Student: The target is an IMP biosynthesis enzyme PurP N-terminal domain-containing protein from Nitrososphaerota, possibly just one domain: MIKRSEMQKIASEYTDPKIGVLGSHSALEIMDGAKDEDFETVVYCQKGREVPYQRFNRIADEIKIVKKFKDMASPANQKLMRENNTIIVPHRSLTAYLGYDILENKLKVPIFGNRKLFQAEGKEKIREISIIC

The starting nanobody is: QVQLQESGGGLVQAGGSLRLSCTTSGLTSSITAISWFRQAPGEEREFVGAISWKGRFTDYADSVKGRFTISRDNAKNTFYLQMNSLKTEDTAVYYCAAVSGLYFRDDDGLDYWGQGTQVTVSS

The two are predicted to dock like this:
Amino acid sequence: MIKRSEMQKIASEYTDPKIGVLGSHSALEIMDGAKDEDFETVVYCQKGREVPYQRFNRIADEIKIVKKFKDMASPANQKLMRENNTIIVPHRSLTAYLGYDILENKLKVPIFGNRKLFQAEGKEKIREISIIC
Amino acid sequence: QVQLQESGGGLVQAGGSLRLSCTTSGLTSSITAISWFRQAPGEEREFVGAISWKGRFTDYADSVKGRFTISRDNAKNTFYLQMNSLKTEDTAVYYCAAVSGLYFRDDDGLDYWGQGTQVTVSS
């Protein structure tokens, strides 16, 4: 079980945290909300699905290609996401592709649910979820 | 506009060492890592190792762990592959590639490649 305090420590060490989103139905809306809060954004999308994010590059600051979303949970990819100061927004796609076991026990990337990062703005587009250890 | 150029290849005896360089230019903010691959005649390209763009993370194929080291020269946008304890099985064309995504061990997901440099290890 990944401890919440471990994820909070990782996030506190970030410089200029970026909001990471899986490239799915709601990704542009989530990133638009993050831009309203002056965050940089990164979208993880499957190869061949990147055109919408290229068109809206003012909302999607970075586009990272993945073969399969499940590959994001590999130890190597987690290190890359942490090196890029990434905080992942937990959308239904994240749970659907990775599953609860990975999210609870293996994914050592901070997940948005820390009210201190977003609470002052009260934005409904960015869902508030407990950090999954 | 994105360019990578390998150099430093050559002939070396087994047990010897060689250092390859990958000089980069025109890389965008989307680049995550630099990967090294190699290809022997008649074989598919295989992953050798990678270093994250900021240099804090490295990963290696099992066949080269402990013998090869990847590093970065922060001032020159140059990446190095230090190859020690070389074996004849290490003979291949070595490529560096820029990774714009999260999966750096698979060559079919990478868009930016150097032209390659030959390494030949004689017995």

How does it sit?

Tutor: All structures and binding effects here are computed, not measured. Numbering is sequential along each chain, with no antibody scheme. In the binder's CDR3 loop, Leu102 lies among target Tyr44, Val66, Asn77 and Leu80 and pairs its backbone with target Ile65. Binder Phe57 and Phe104 rest on a helix, while Tyr103 and Asp106 meet target Lys67. CDR1 hydrogen-bonds to target Lys64, and CDR2 to target Glu83.

Student: The first step puts alanine in place of binder Leu110, which has no steady target contact. Is it worth synthesizing for tighter binding?

Tutor: Yes, it is predicted to bind better and becomes the running best. Ala110 makes no steady contact either. Binder Ser100 gains a backbone hydrogen bond to target Lys64, and Leu102 loses one to target Asn77, so the smaller residue may let CDR3 settle differently.

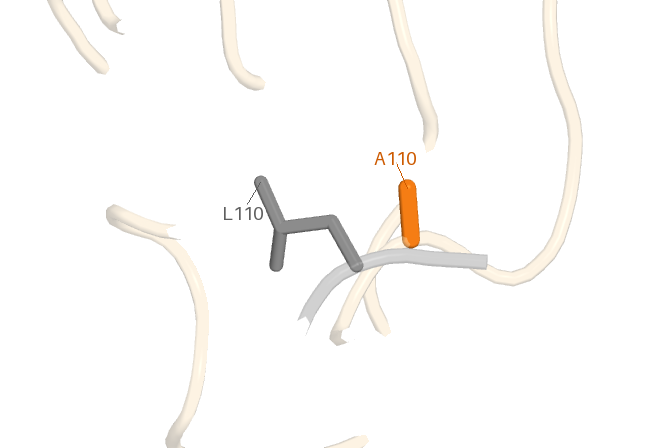
Alanine in place of Leu110, old side chain gray and new orange; target residues, blue in close-ups, are too distant to appear. Dashes in these pictures mark polar contacts in a single prediction; the discussion ignores those that don't recur across predictions.

Student: Binder Ser52 hydrogen-bonds to target Glu83, and Asp106 now only grazes target Lys67. Would leucine in place of Ser52 and threonine in place of Asp106 reinforce the interaction?

Tutor: No, it is predicted to be badly undermined. No reliable pose emerges. Leucine cannot make serine's hydrogen bond and threonine removes a charge near lysine, so either could be responsible.

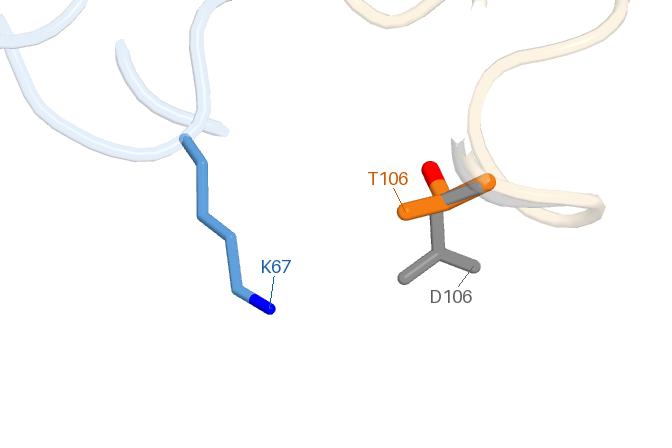
Threonine in place of Asp106, overlaid on the earlier pose beside target Lys67.

Student: Binder Thr32 hydrogen-bonds to target Lys64 and touches Leu80; binder Tyr103 lies along target Ile65 and Lys67. Is tryptophan in place of Thr32, with aspartate in place of Tyr103, an improvement on the running best?

Tutor: No, a large predicted step backward, with no dependable placement. Tryptophan may crowd a small polar site, and aspartate offers little of tyrosine's packing surface.

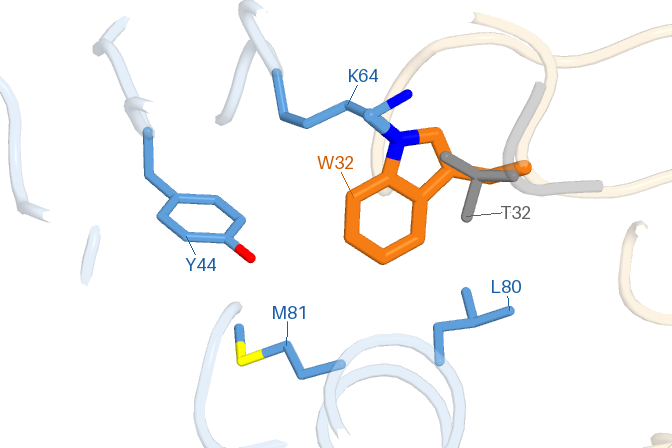
Tryptophan in place of Thr32, with target Tyr44, Lys64, Leu80 and Met81.

Student: Binder Gly101 brushes target Lys64 and Ile65, and Phe104 rests on target Leu80. Say what asparagine in place of Gly101 and tyrosine in place of Phe104 do.

Tutor: They greatly tighten the modelled interaction, and both are carried forward. Asn101 fits against target Ile65, and Tyr104 covers target Ala76 and Leu80. Binder Leu102 adds target Lys64, Tyr103 adds target Val66, and Asp108 forms a salt bridge with target Lys67. Replacing flexible glycine may steady the loop, though neither replacement can be credited alone.

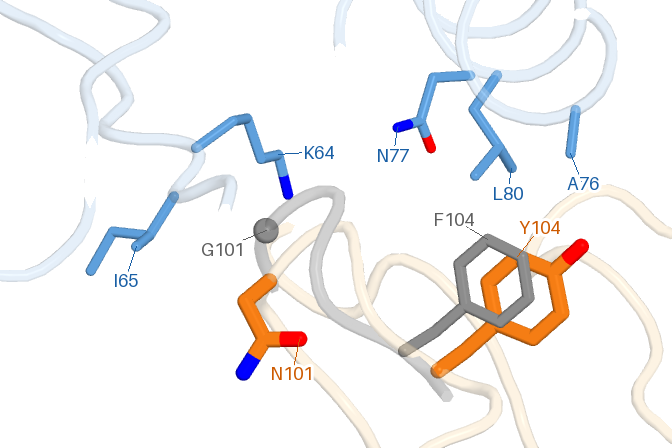
Asparagine in place of Gly101 and tyrosine in place of Phe104, with target Ile65, Ala76 and Leu80.

Student: Binder Phe57 covers target Ala76, Lys79 and Leu80, and Asp106 now has a salt bridge to target Lys67. Would tyrosine in place of Phe57 and histidine in place of Asp106 be a step backward?

Tutor: Yes, predicted binding worsens sharply. Tyr57 touches target Lys79 and Glu83, and Tyr104 leaves target Ala76. His106 still meets target Lys67, but both salt bridges to that lysine disappear. Lost charge pairing and poorer nonpolar packing could each contribute.

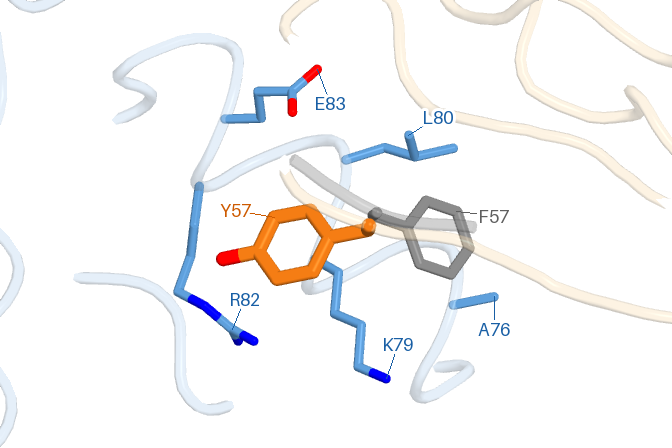
Tyrosine in place of Phe57, with target Ala76, Lys79, Leu80 and Glu83.

Student: Binder Ser52 bonds to target Glu83, and Tyr103 spans target Ile65, Val66 and Lys67. Is histidine in place of Ser52, with leucine in place of Tyr103, worth making?

Tutor: No, it is expected to bind far worse. The pose is uncertain, but histidine may be too bulky for serine's spot, and leucine lacks tyrosine's flat face.

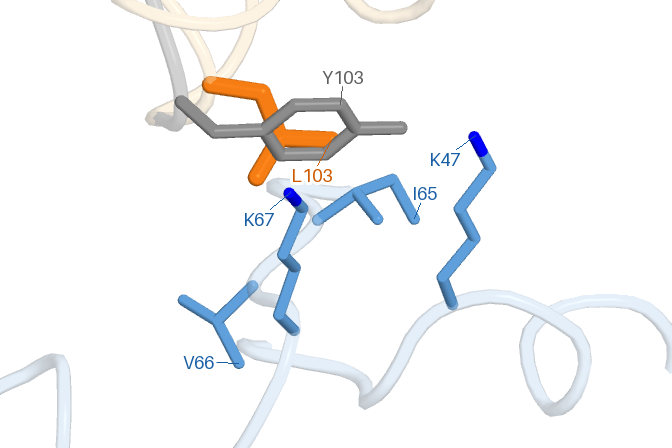
Leucine in place of Tyr103, with target Lys47, Ile65, Val66 and Lys67.

Student: Binder Phe57 sits on the target helix and Tyr103 on the strand. Would methionine in place of Phe57 and glutamine in place of Tyr103 reinforce binding?

Tutor: No, computed binding is severely undermined, and no convincing arrangement appears. Removing both aromatic rings plausibly costs too much packing.

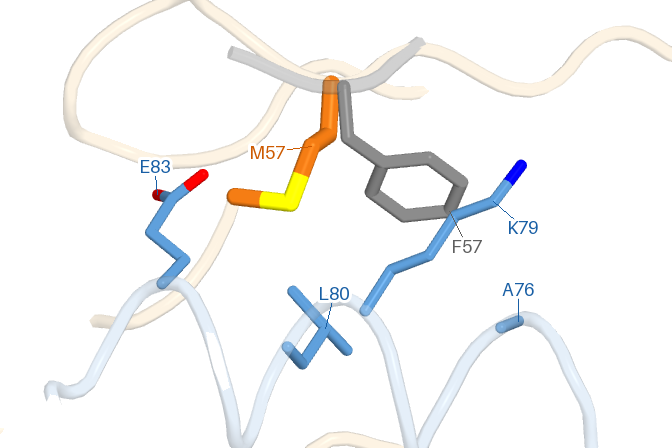
Methionine in place of Phe57, overlaid on the earlier pose with target Ala76, Lys79 and Leu80.

Student: Does leucine in place of binder Asp108, a salt-bridge partner of target Lys67, improve on the running best?

Tutor: No, the prediction is a major setback, without a trustworthy pose. This lone replacement suggests that a greasy side chain suits the lysine's surroundings poorly, or that aspartate helps shape the loop.

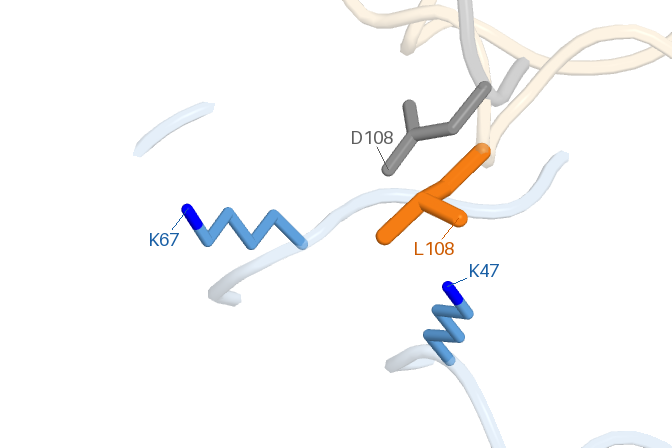
Leucine in place of Asp108, with target Lys47 and Lys67.

Student: The backbone of binder Trp53 bonds to target Glu83, and Tyr103 covers target Ile65 through Lys67. Say what arginine in place of Trp53 and isoleucine in place of Tyr103 do.

Tutor: They loosen the predicted interaction. Arg53 scarcely reaches target Glu83, Ile103 keeps tyrosine's neighbours, and binder Asp108 switches from target Lys67 to Lys47. The lost backbone bond may matter, as may the missing rings.

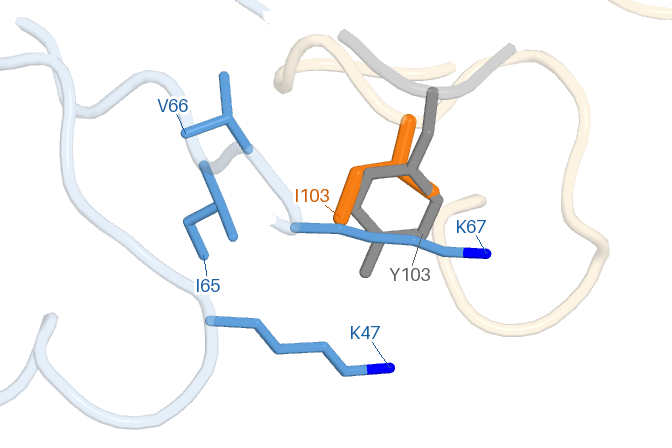
Isoleucine in place of Tyr103, with target Lys47, Ile65, Val66 and Lys67.

Student: Binder Ser52 bonds to target Glu83, and binder Arg56 leans on it. Would tyrosine in place of Ser52 and lysine in place of Arg56 be a step backward?

Tutor: Yes, modelled binding is much worse. Tyr52 meets target Leu80 instead, and Lys56 only skims target Glu83. Binder Lys54 loses its hydrogen bonds to that glutamate, and Thr32 leaves target Leu80. The large ring may push its neighbours out of position.

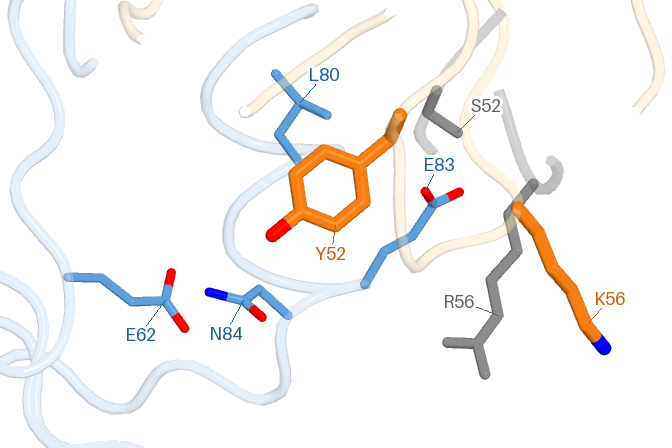
Tyrosine in place of Ser52 and lysine in place of Arg56, with target Leu80 and Glu83.

Student: Binder Thr32 and Leu102 both touch target Lys64 and Leu80, and the leucine also meets target Tyr44, Val66 and Asn77. Is asparagine in place of Thr32, with glutamine in place of Leu102, worth synthesizing?

Tutor: No, predicted binding falls steeply, leaving no credible pose. Burying a polar amide in that largely nonpolar patch is probably costly, though asparagine may also fit poorly.

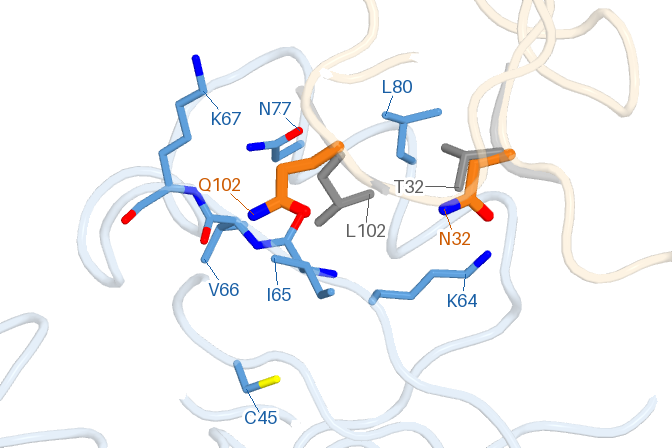
Asparagine in place of Thr32 and glutamine in place of Leu102, overlaid on the earlier pose with target Lys64, Val66 and Leu80.

Student: Binder Gly55 grazes target Glu83, and Asp108 pairs with target Lys67. Would asparagine in place of Gly55 and proline in place of Asp108 reinforce the interaction?

Tutor: No, it is expected to be heavily undermined, and the binder cannot be placed reliably. Proline removes the charge, and either replacement could distort its loop by restricting the backbone.

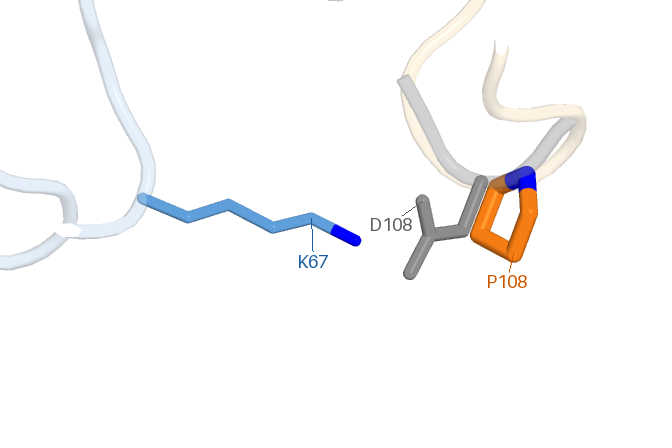
Proline in place of Asp108, overlaid on the earlier pose beside target Lys67.

Student: Is asparagine in place of binder Ser100, whose backbone bonds to target Lys64, an improvement?

Tutor: No, the two are predicted to be roughly equal, so serine stays. Asn100 also hydrogen-bonds to that lysine, apparently an even trade.

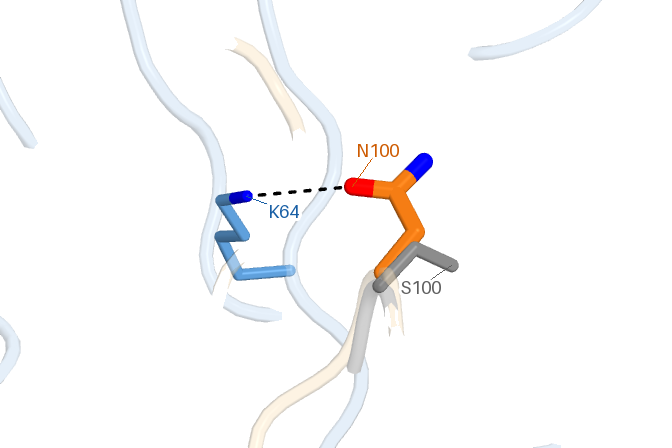
Asparagine in place of Ser100, with target Lys64.

Student: Binder Lys54 hydrogen-bonds with target Glu83, and Tyr103 lines target Ile65 through Lys67. What do arginine in place of Lys54 and glutamate in place of Tyr103 do?

Tutor: They loosen the computed interaction. Arg54 preserves lysine's contacts. Glu103 bonds to the backbone of target Lys67 but gives up Ile65, and binder Tyr104 loses target Ala76. Reduced packing seems the likelier cause, though the replacements are not separated.

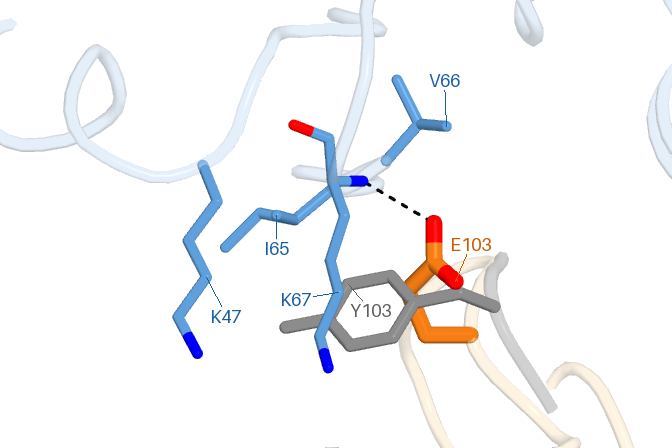
Glutamate in place of Tyr103, with target Lys47, Ile65, Val66 and Lys67.

Student: The backbone of binder Ser30 bonds to target Lys64, and Leu102 occupies the patch around target Tyr44, Val66 and Leu80. Would leucine in place of Ser30 and methionine in place of Leu102 be a step backward?

Tutor: No, a predicted step forward, and both join the running best. Leu30 keeps the backbone bond and reaches target Glu62. Met102 retains leucine's contacts and adds packing against target Ile65, perhaps because its flexible chain follows the surface better. Either could supply the gain.

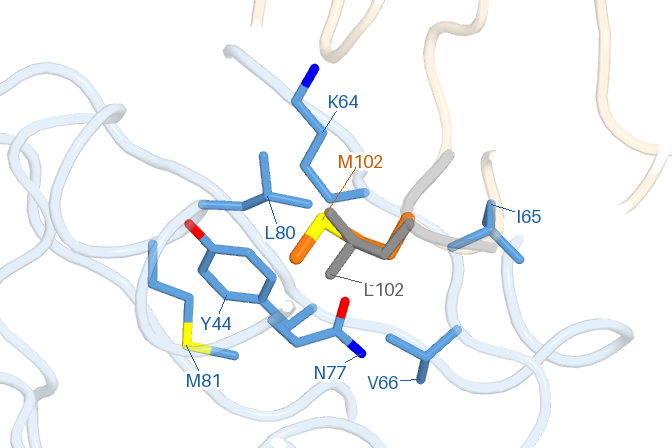
Methionine in place of Leu102, with target Tyr44, Ile65, Val66 and Leu80.

Student: Binder Asn101 and Met102 both press against target Ile65. Is going back, with glycine in place of Asn101 and leucine in place of Met102, worth synthesizing?

Tutor: No, it is predicted to bind far worse. Gly101 makes only glancing contact, and Leu102 lacks methionine's packing against target Lys64 and Ile65. Close fit along this strand appears important.

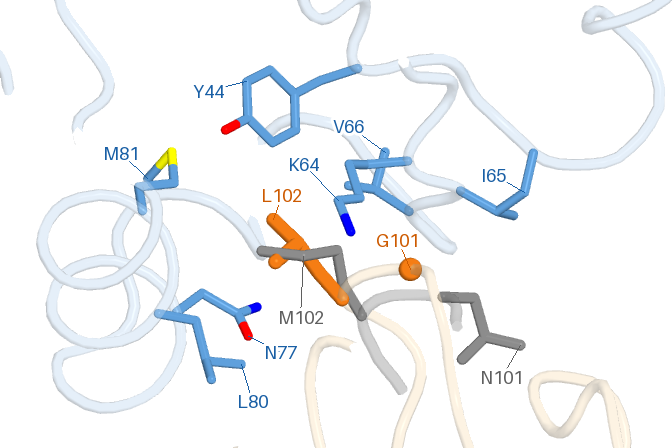
Glycine in place of Asn101 and leucine in place of Met102, with target Lys64, Ile65 and Val66.

Student: Binder Met102 touches target Tyr44, Lys64 through Val66, Asn77 and Leu80. Would serine in place of Met102 reinforce the interaction?

Tutor: No, modelled binding is drastically undermined, with no settled pose. Small, polar serine probably leaves the space between strand and helix unfilled.

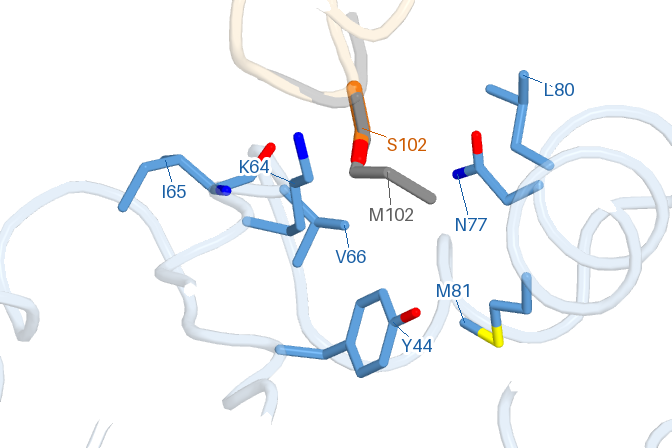
Serine in place of Met102, overlaid on the earlier pose with target Tyr44, Val66 and Leu80.

Student: Which design is best overall?

Tutor: The one carrying Leu30, Asn101, Met102, Tyr104 and Ala110, which has a confident pose and is predicted to bind far better than the start: QVQLQESGGGLVQAGGSLRLSCTTSGLTSLITAISWFRQAPGEEREFVGAISWKGRFTDYADSVKGRFTISRDNAKNTFYLQMNSLKTEDTAVYYCAAVSNMYYRDDDGADYWGQGTQVTVSS

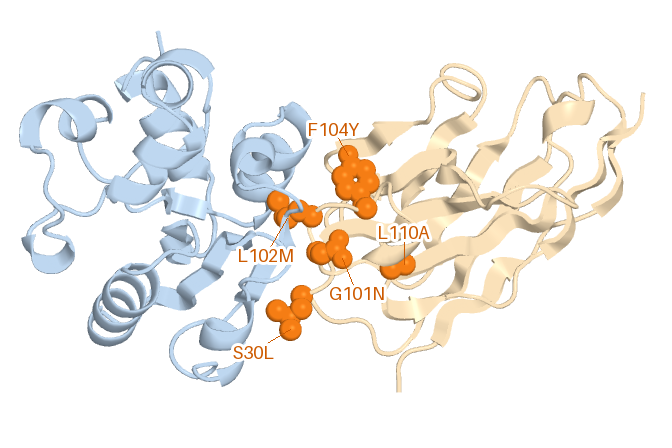
The final complex, target pale blue and binder pale orange, with side chains changed from the start as orange spheres.

Student: What does this target want from a binder?

Tutor: The predictions favor a sizeable nonpolar side chain at binder position 102, between the target's strand and helix, with its backbone paired to target Ile65. Around it they favor binder Asn101 and aromatic rings at 57, 103 and 104, although that evidence comes from paired replacements. Away from the interface, alanine is preferred to leucine at 110.

They also favor small hydroxyl residues at binder positions 32 and 52, bonding to target Lys64 and Glu83, and aspartates at 106 and 108 near target Lys67, though only Asp106 keeps its salt bridge in the final model. They argue against bulk at 32 or 52, a polar residue at 102, and giving up Tyr103 or those negative charges.